Editing a minibinder against the methyltransferase RsmD

The surface covered by the binder was a patch made mostly of loops, where aromatic and acidic side chains lay among glycines. It belonged to RsmD, a 16S rRNA (guanine-N2)-methyltransferase from Bacillaceae. Every structure and outcome described here came from computational prediction, and none was measured.

The target sequence was: MRIISGEFKGRQLKAVPGMNTRPTSDKVREAFFHGTGPYFEGGLFLDLFGGSGAVGLEALSRGFERAVFVERNGKAFAVLKENVNKTGAGDRAELYRSEAGRALKAAVGRELVFDMIYMDPPYDDDSYEEKISYIADNGLLHSDGLLAAEHRNDKQLPEEISGLKLLRRMDYGSTALTLYQH

The starting binder, of 71 residues, was: NPGGRGIMAPGEKPPENAEEFAAAARRVLREKGPKRALRLLRFILRMYPDDEELRALAERAERELAEEEAQ

The predicted pose of the binder on its target:
Amino acid sequence: MRIISGEFKGRQLKAVPGMNTRPTSDKVREAFFHGTGPYFEGGLFLDLFGGSGAVGLEALSRGFERAVFVERNGKAFAVLKENVNKTGAGDRAELYRSEAGRALKAAVGRELVFDMIYMDPPYDDDSYEEKISYIADNGLLHSDGLLAAEHRNDKQLPEEISGLKLLRRMDYGSTALTLYQH
Amino acid sequence: NPGGRGIMAPGEKPPENAEEFAAAARRVLREKGPKRALRLLRFILRMYPDDEELRALAERAERELAEEEAQ
Repeated sequence: MRIISGEFKGRQLKAVPGMNTRPTSDKVREAFFHGTGPYFEGGLFLDLFGGSGAVGLEALSRGFERAVFVERNGKAFAVLKENVNKTGAGDRAELYRSEAGRALKAAVGRELVFDMIYMDPPYDDDSYEEKISYIADNGLLHSDGLLAAEHRNDKQLPEEISGLKLLRRMDYGSTALTLYQH
Repeated sequence: NPGGRGIMAPGEKPPENAEEFAAAARRVLREKGPKRALRLLRFILRMYPDDEELRALAERAERELAEEEAQ
């Protein structure tokens, strides 16, 4: 998989061993950034289920100033670290080997406020609403910020979660993105 | 400290060269101020470090930011 656009365009990223790399993931990532950017004037990005880091690294490549990556799986975290090093983004990336909920609590304690949050939890994860509510209730998303939840297309997320309103839903075959903002 | 906003309206073609990026940065400077413009210019200059117009625009934005902070 490769960085699609911006400063790191064309740099190759390692995939996490044992994960299926799917064309829809590249298509989803391209569509998301094209629709929300395609380039950005700085800001703080959260990649809450970082995996290989493709989403957060794309955000940095397209103009975000800093990105926080959260990944609990040891193999995936090792790949994430390698990919951050390969892009040269190390001074702009904060990497946490942690479960997402714990990482969100730590972010609250640091008084972090994100301009954009991306979450792509494992398919069996039913905690979308819980995590989105926590983000909204604890001021983790900037008042002009955007939260993107990647999920299966047979799932419908609520129109409103703790004051965040569904802005748009985009469908890409079996995958959908639901965007929220204040 | 707002950031992370896209620099284009939906359906617009993205900037493809230094001149188009400079136009985008000027728009941000006019509409959003020097602090946000400098964040964008810092990114653009990573891609076009030797472009004279982009460097001059960054210097202008730096001066405008310094003037705002002195008030």

The binder's N-terminal loop ran along the target's Pro38 to Gly42, forming backbone hydrogen bonds. Its first helix touched the target's Tyr39, and its second reached Gly6, Glu7, Tyr39, Glu41, Arg62 and Gly63. Each trial edited the binder and was compared with the baseline, the best design up to that point.

Trial 1 changed glycine 6 to tryptophan, and the design was more likely to bind, by the model. The glycine, in the N-terminal loop, had only grazed the target. Trp6 packed against the target's Tyr39 and hydrogen-bonded with it through the backbone. The loop's contacts rearranged, and binder Arg5 lost a salt bridge to the target's Asp144, but the broad indole ring probably compensated by covering the tyrosine. This became the baseline.

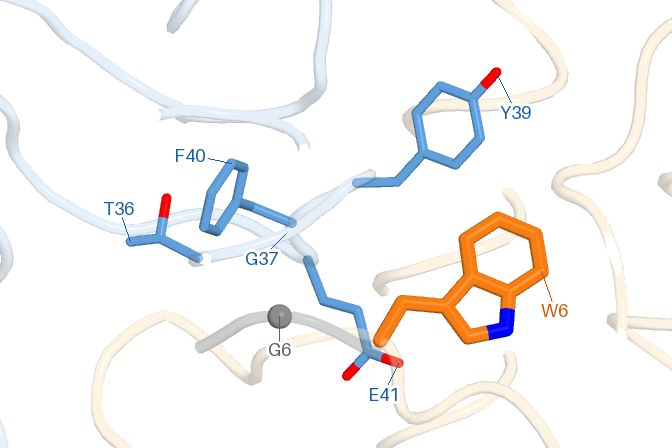
Glycine 6 to tryptophan near the target's Tyr39, Phe40 and Glu41, with the old residue gray, the new one orange and target residues blue. Here and below, any dashes link polar atoms that lie close in one sampled model; the text counts only contacts that most of the models share.

Trial 2 changed glycine 4 to isoleucine and isoleucine 7 to arginine, a pair predicted to be helpful. Ile4 kept the glycine's backbone hydrogen bond to the target's Glu41 and added packing against Phe40, Phe64 and Asp115. Position 7 had no steady contact before or after. Burying a nonpolar side chain against phenylalanines was a plausible source of the gain, though this trial could not separate the edits. Both were carried forward.

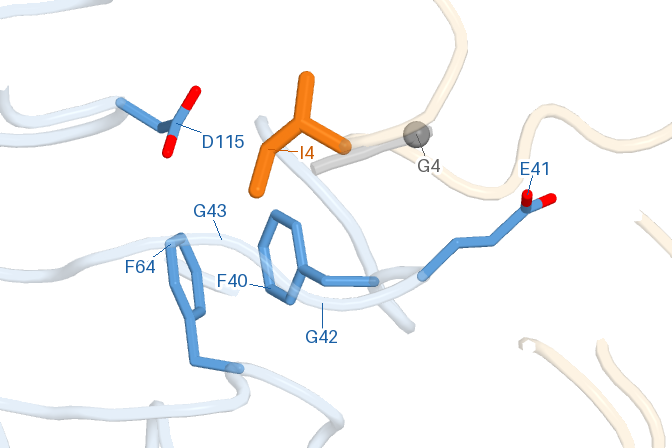
Glycine 4 to isoleucine, with the target's Phe40, Glu41, Phe64 and Asp115.

In trial 3, phenylalanine 21 to isoleucine was predicted to be very harmful. Phe21, in the first helix, had rested on the target's Tyr39, and without it the model could not place the binder reliably. The shorter isoleucine may have failed to reach the tyrosine or to support the binder's own fold.

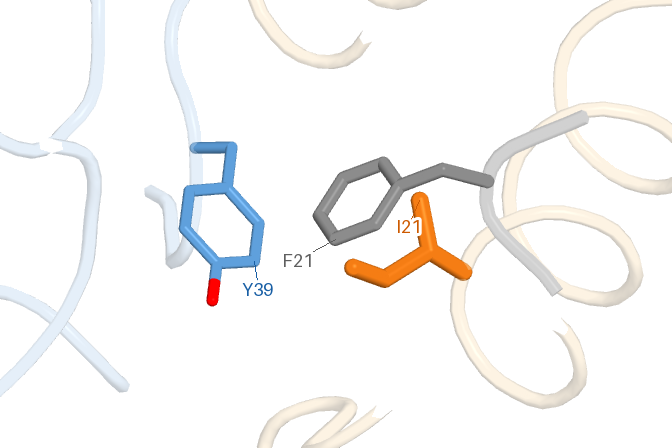
Phenylalanine 21 to isoleucine beside the target's Tyr39.

Trial 4 combined tryptophan 6 to histidine with phenylalanine 43 to valine, leaving the design far less likely to bind, by the model. No dependable complex emerged. Trp6 had packed on the target's Tyr39 and Glu41, and Phe43, in the second helix, on Tyr39, Arg62 and Gly63. Both replacements were smaller and may have uncovered the tyrosine, but neither could be blamed individually.

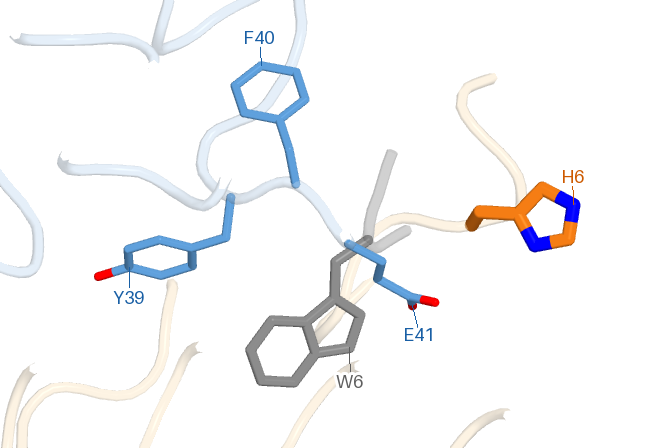
Tryptophan 6 to histidine, laid onto the earlier design's pose, with the target's Tyr39, Phe40 and Glu41.

Trial 5, tryptophan 6 to arginine, was predicted to be strongly harmful, and the binder's position became uncertain. Arginine could in principle pair with the target's nearby Glu41, but a flexible, charged chain was apparently a poor substitute for a rigid ring against Tyr39.

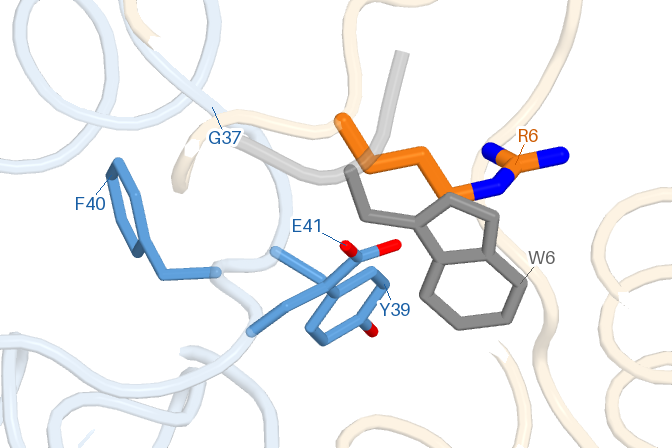
Tryptophan 6 to arginine near the target's Gly37, Tyr39, Phe40 and Glu41.

With isoleucine 4 to aspartate, in trial 6, the design was much less likely to bind, by the model. The backbone hydrogen bond survived, but packing on the target's Phe40, Phe64 and Asp115 disappeared, and the new carboxylate sat close to that of Glu41. Lost nonpolar contact and charge repulsion probably both contributed.

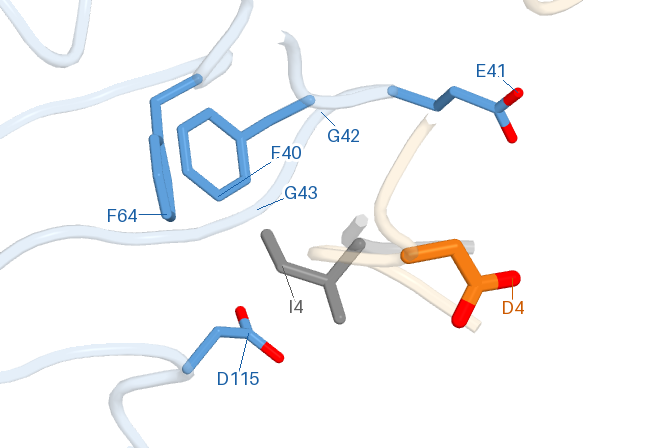
Isoleucine 4 to aspartate among the target's Phe40, Glu41, Phe64 and Asp115.

Trial 7 changed asparagine 1 to aspartate and glycine 3 to aspartate, which together were predicted to be harmless but of no benefit. Asn1 had packed and hydrogen-bonded with the target's Asp144, whereas Asp1 only brushed His142. Position 3 stayed at the fringe, near the target's Glu41. These acids were presumably too loosely engaged to matter much, and the baseline stood.

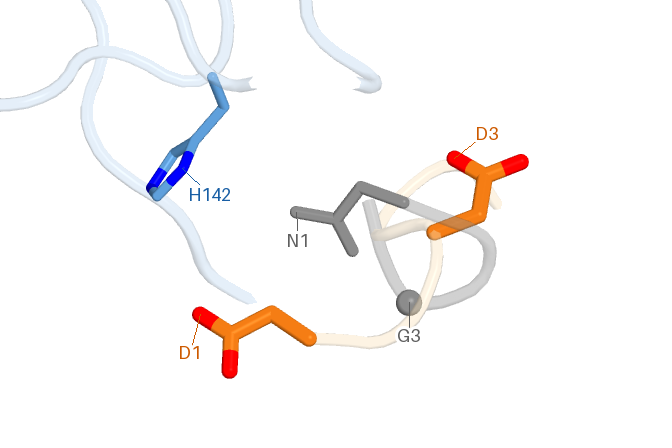
Asparagine 1 to aspartate and glycine 3 to aspartate, with the old binder laid onto the new pose and the target's His142 drawn.

In trial 8, tryptophan 6 to phenylalanine was predicted to be very harmful. Phe6 retained the backbone hydrogen bond and packing with the target's Tyr39, but both it and binder Leu40 no longer packed on Glu41. These modest changes did not fully explain so large a setback, although they suggested that the size of the ring mattered.

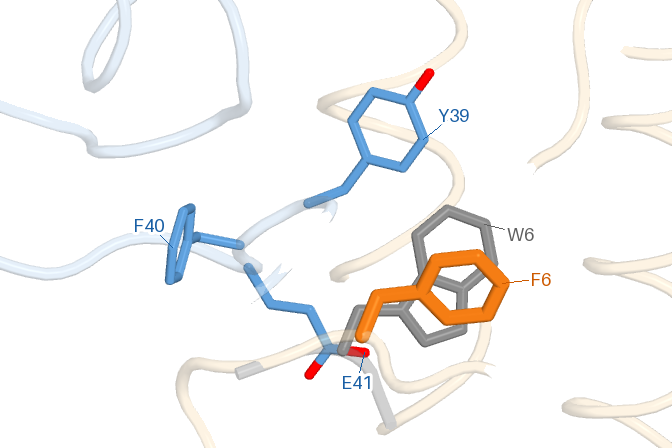
Tryptophan 6 to phenylalanine beside the target's Tyr39, Phe40 and Glu41.

Trial 9 changed isoleucine 4 to leucine, arginine 46 to glycine and methionine 47 to glutamine. By the model, the design was far less likely to bind, and it had no reliable placement. In the second helix, Arg46 had formed a salt bridge with the target's Glu7, and Met47 had packed on the target's Gly6 and Glu7. Removing that charge, loosening the helix with glycine, making position 47 polar or reshaping position 4 could each have contributed.

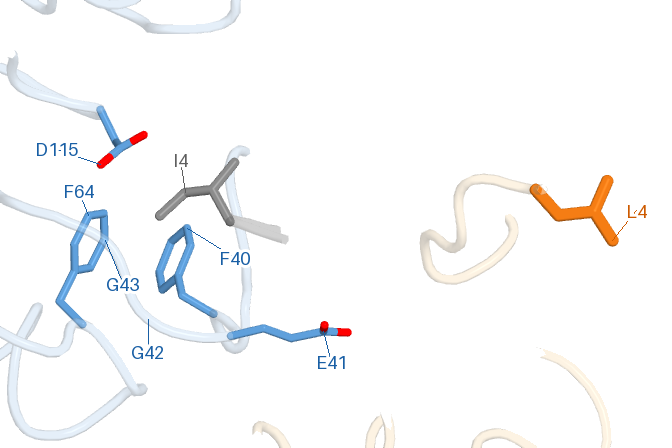
Isoleucine 4 to leucine, laid onto the earlier design's pose, with the target's Phe40, Phe64 and Asp115.

Trial 10 brought together isoleucine 4 to valine, tryptophan 6 to isoleucine and arginine 36 to tyrosine, a set predicted to be severely harmful. The model found no convincing arrangement. The edits shrank two packing residues in the loop and removed the charge with which Arg36, in the second helix, had paired with the target's Glu41. Their separate costs remained unknown.

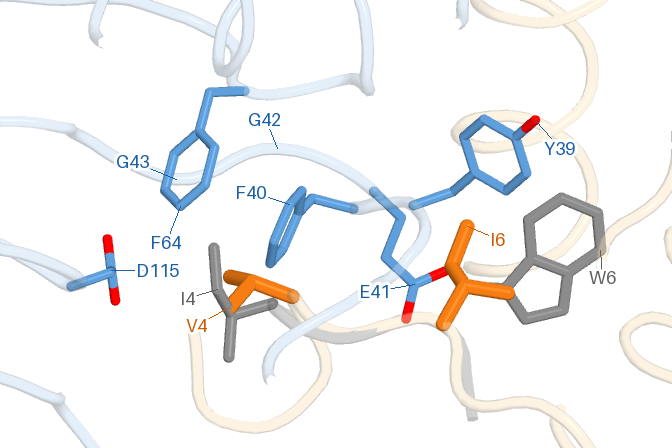
Isoleucine 4 to valine and tryptophan 6 to isoleucine, with the target's Tyr39, Phe40, Glu41 and Phe64.

Methionine 47 to aspartate, in trial 11, made the design much less likely to bind, by the model. The methionine had lain against the target's Gly6 and Glu7, and the variant could not be positioned with confidence. A short acid probably lost that packing while bringing negative charge toward the glutamate.

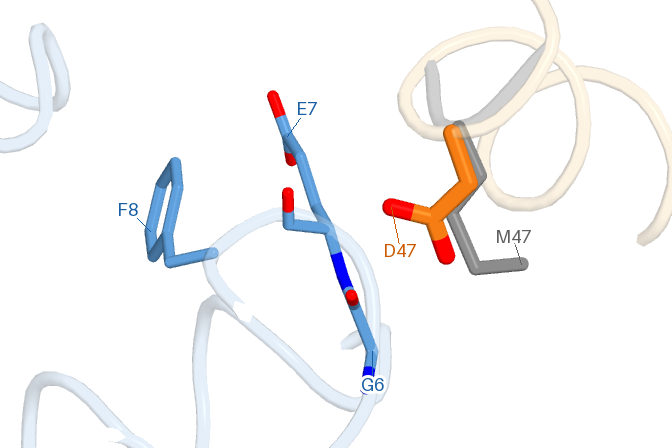
Methionine 47 to aspartate, laid onto the earlier design's pose, near the target's Gly6, Glu7 and Phe8.

Trial 12 paired asparagine 1 to leucine with isoleucine 4 to glycine and was predicted to be harmful. Leu1 gave up the hydrogen bond to the target's Asp144 and only skimmed Phe40, Met116 and Asp144. Gly4 kept its backbone bond to the target's Glu41 but had no side chain to pack against the phenylalanines.

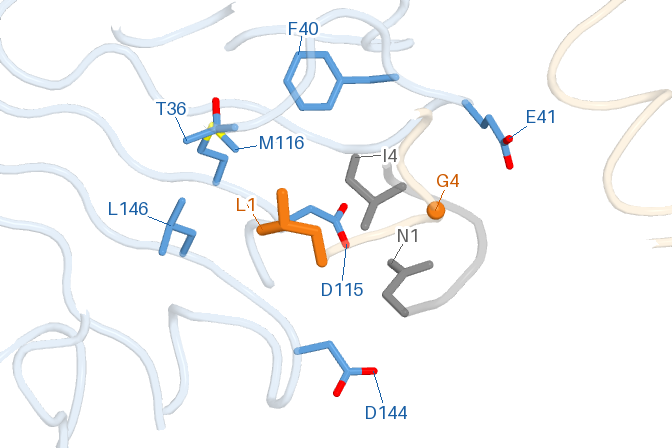
Isoleucine 4 to glycine and asparagine 1 to leucine, with the target's Phe40, Glu41, Met116 and Asp144.

Trial 13 changed asparagine 1 to arginine, proline 2 to valine and arginine 5 to methionine, and the result was far less likely to bind, by the model. Arg1 gained a salt bridge to the target's Asp144, while position 2 remained peripheral. Arg5 had hydrogen-bonded to the target's backbone from Gly35 to Gly37, whereas Met5 packed on Tyr39, Phe40 and Glu41. The binder shifted, and its Ile4 left the target's Phe64 and Asp115, so the new contacts may have come at the expense of better ones.

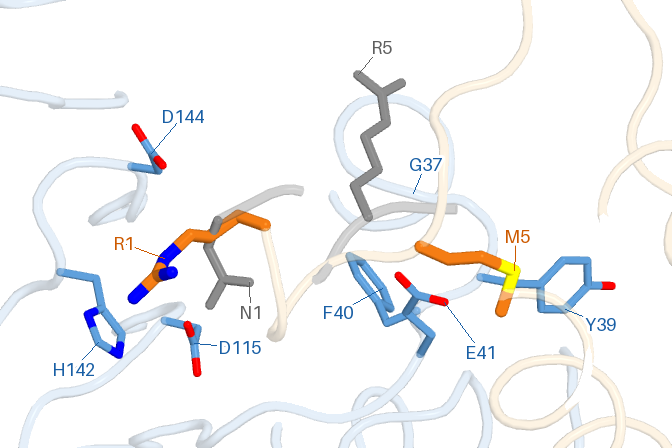
Arginine 5 to methionine and asparagine 1 to arginine, with the target's Tyr39, Phe40, Glu41 and Asp144.

In trial 14, isoleucine 4 to glycine on its own was predicted to be very harmful. The backbone bond to the target's Glu41 again persisted while the packing on Phe40, Phe64 and Asp115 vanished. This isolated the value of the isoleucine side chain, and suggested that Leu1 had softened the loss in trial 12.

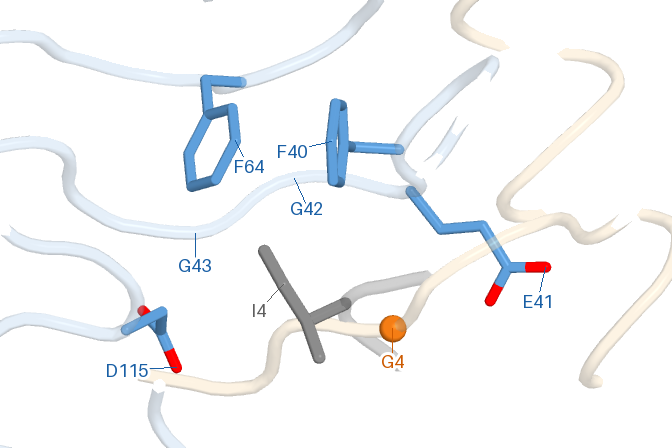
Isoleucine 4 to glycine near the target's Phe40, Glu41, Phe64 and Asp115.

Trial 15 changed leucine 40 to lysine, which was predicted to be helpful. The leucine, in the second helix, had simply packed on the target's Glu41. Lysine kept that contact and added a salt bridge, its hydrocarbon stem and charged tip apparently both suiting the glutamate. Binder Arg36 and Arg46 lost their salt bridges to the target's Glu41 and Glu7, respectively, yet this design became the baseline.

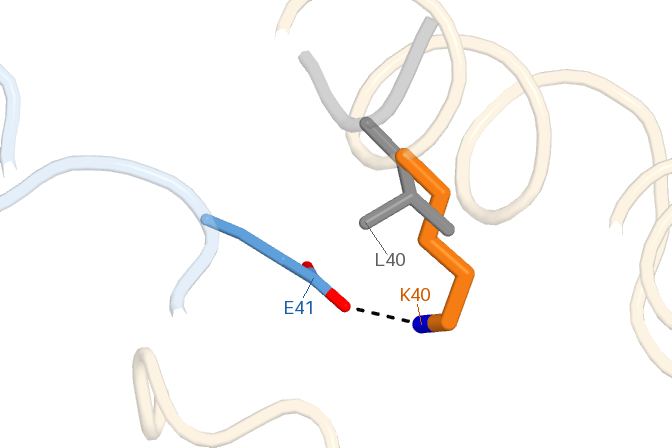
Leucine 40 to lysine beside the target's Glu41.

Trial 16 changed arginine 5 to phenylalanine, methionine 8 to phenylalanine and phenylalanine 43 to methionine. The design was more likely to bind, by the model. Phe5 traded the arginine's hydrogen bonds to the target backbone for packing on Phe40, Met116 and Leu146, a nonpolar group well suited to a ring. Phe8 kept the methionine's contact with the target's Pro38 and added Tyr39. Met43 stayed on the target's Tyr39 but lost Arg62 and Gly63. No single edit could be credited, and all three entered the baseline.

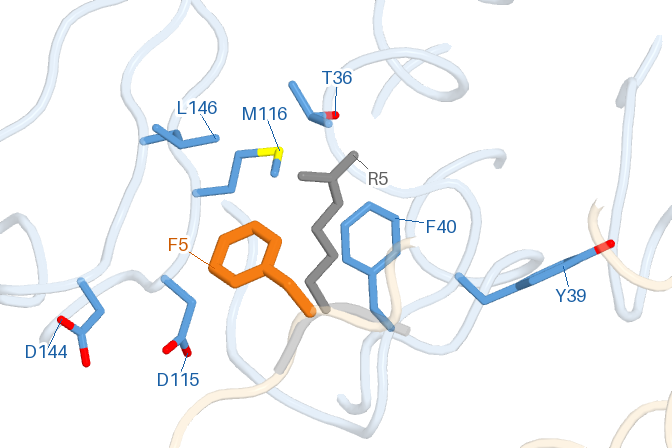
Arginine 5 to phenylalanine, with the target's Thr36, Phe40, Met116 and Leu146.

In trial 17, arginine 7 to valine was predicted to be strongly harmful, and the binder had no trustworthy placement. Arg7 had made only glancing contact with the target's Thr36, Gly37, Pro38 and Leu146, so the contacts did not explain the result.

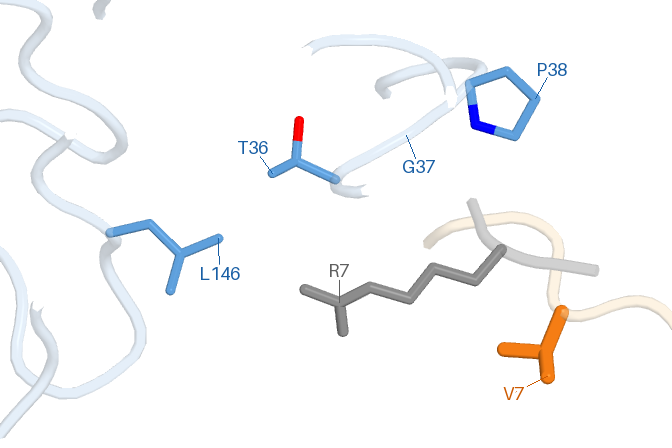
Arginine 7 to valine, laid onto the earlier design's pose, near the target's Thr36, Gly37, Pro38 and Leu146.

The best design overall came from trial 16 and carried Ile4, Phe5, Trp6, Arg7, Phe8, Lys40 and Met43. By the model, it was far more likely to bind than the starting design, and its interface was predicted with confidence.

Its sequence was: NPGIFWRFAPGEKPPENAEEFAAAARRVLREKGPKRALRKLRMILRMYPDDEELRALAERAERELAEEEAQ

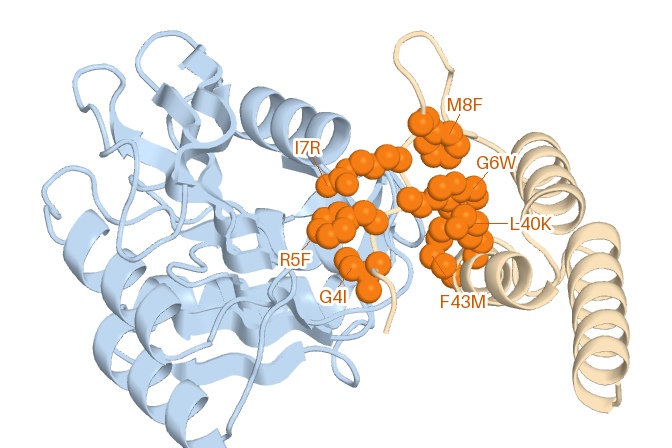
The whole final complex, with the target pale blue, the binder pale orange and side chains that differ from the start as orange spheres.

Against this target, the predictions favored a loop held by backbone hydrogen bonds to the target's Tyr39 and Glu41 and furnished with bulky nonpolar side chains. Binder Ile4 packed on the target's Phe40 and Phe64, and Phe5 on Phe40, Met116 and Leu146. The target's Tyr39 was surrounded by binder Trp6, Phe8, Pro15, Phe21 and Met43, with single edits supporting tryptophan at 6 and phenylalanine at 21. From the second helix, the predictions favored positive charge facing the target's Glu41, supplied in the final design by Lys40 and Arg39, and methionine at 47 against the target's Gly6 and Glu7.

They disfavored acids at binder positions 4 and 47, both near target glutamates, as well as glycine at 4, smaller or charged replacements for Trp6, isoleucine at 21 and, for unclear reasons, valine in place of Arg7. Acids were tolerated at the loosely engaged positions 1 and 3.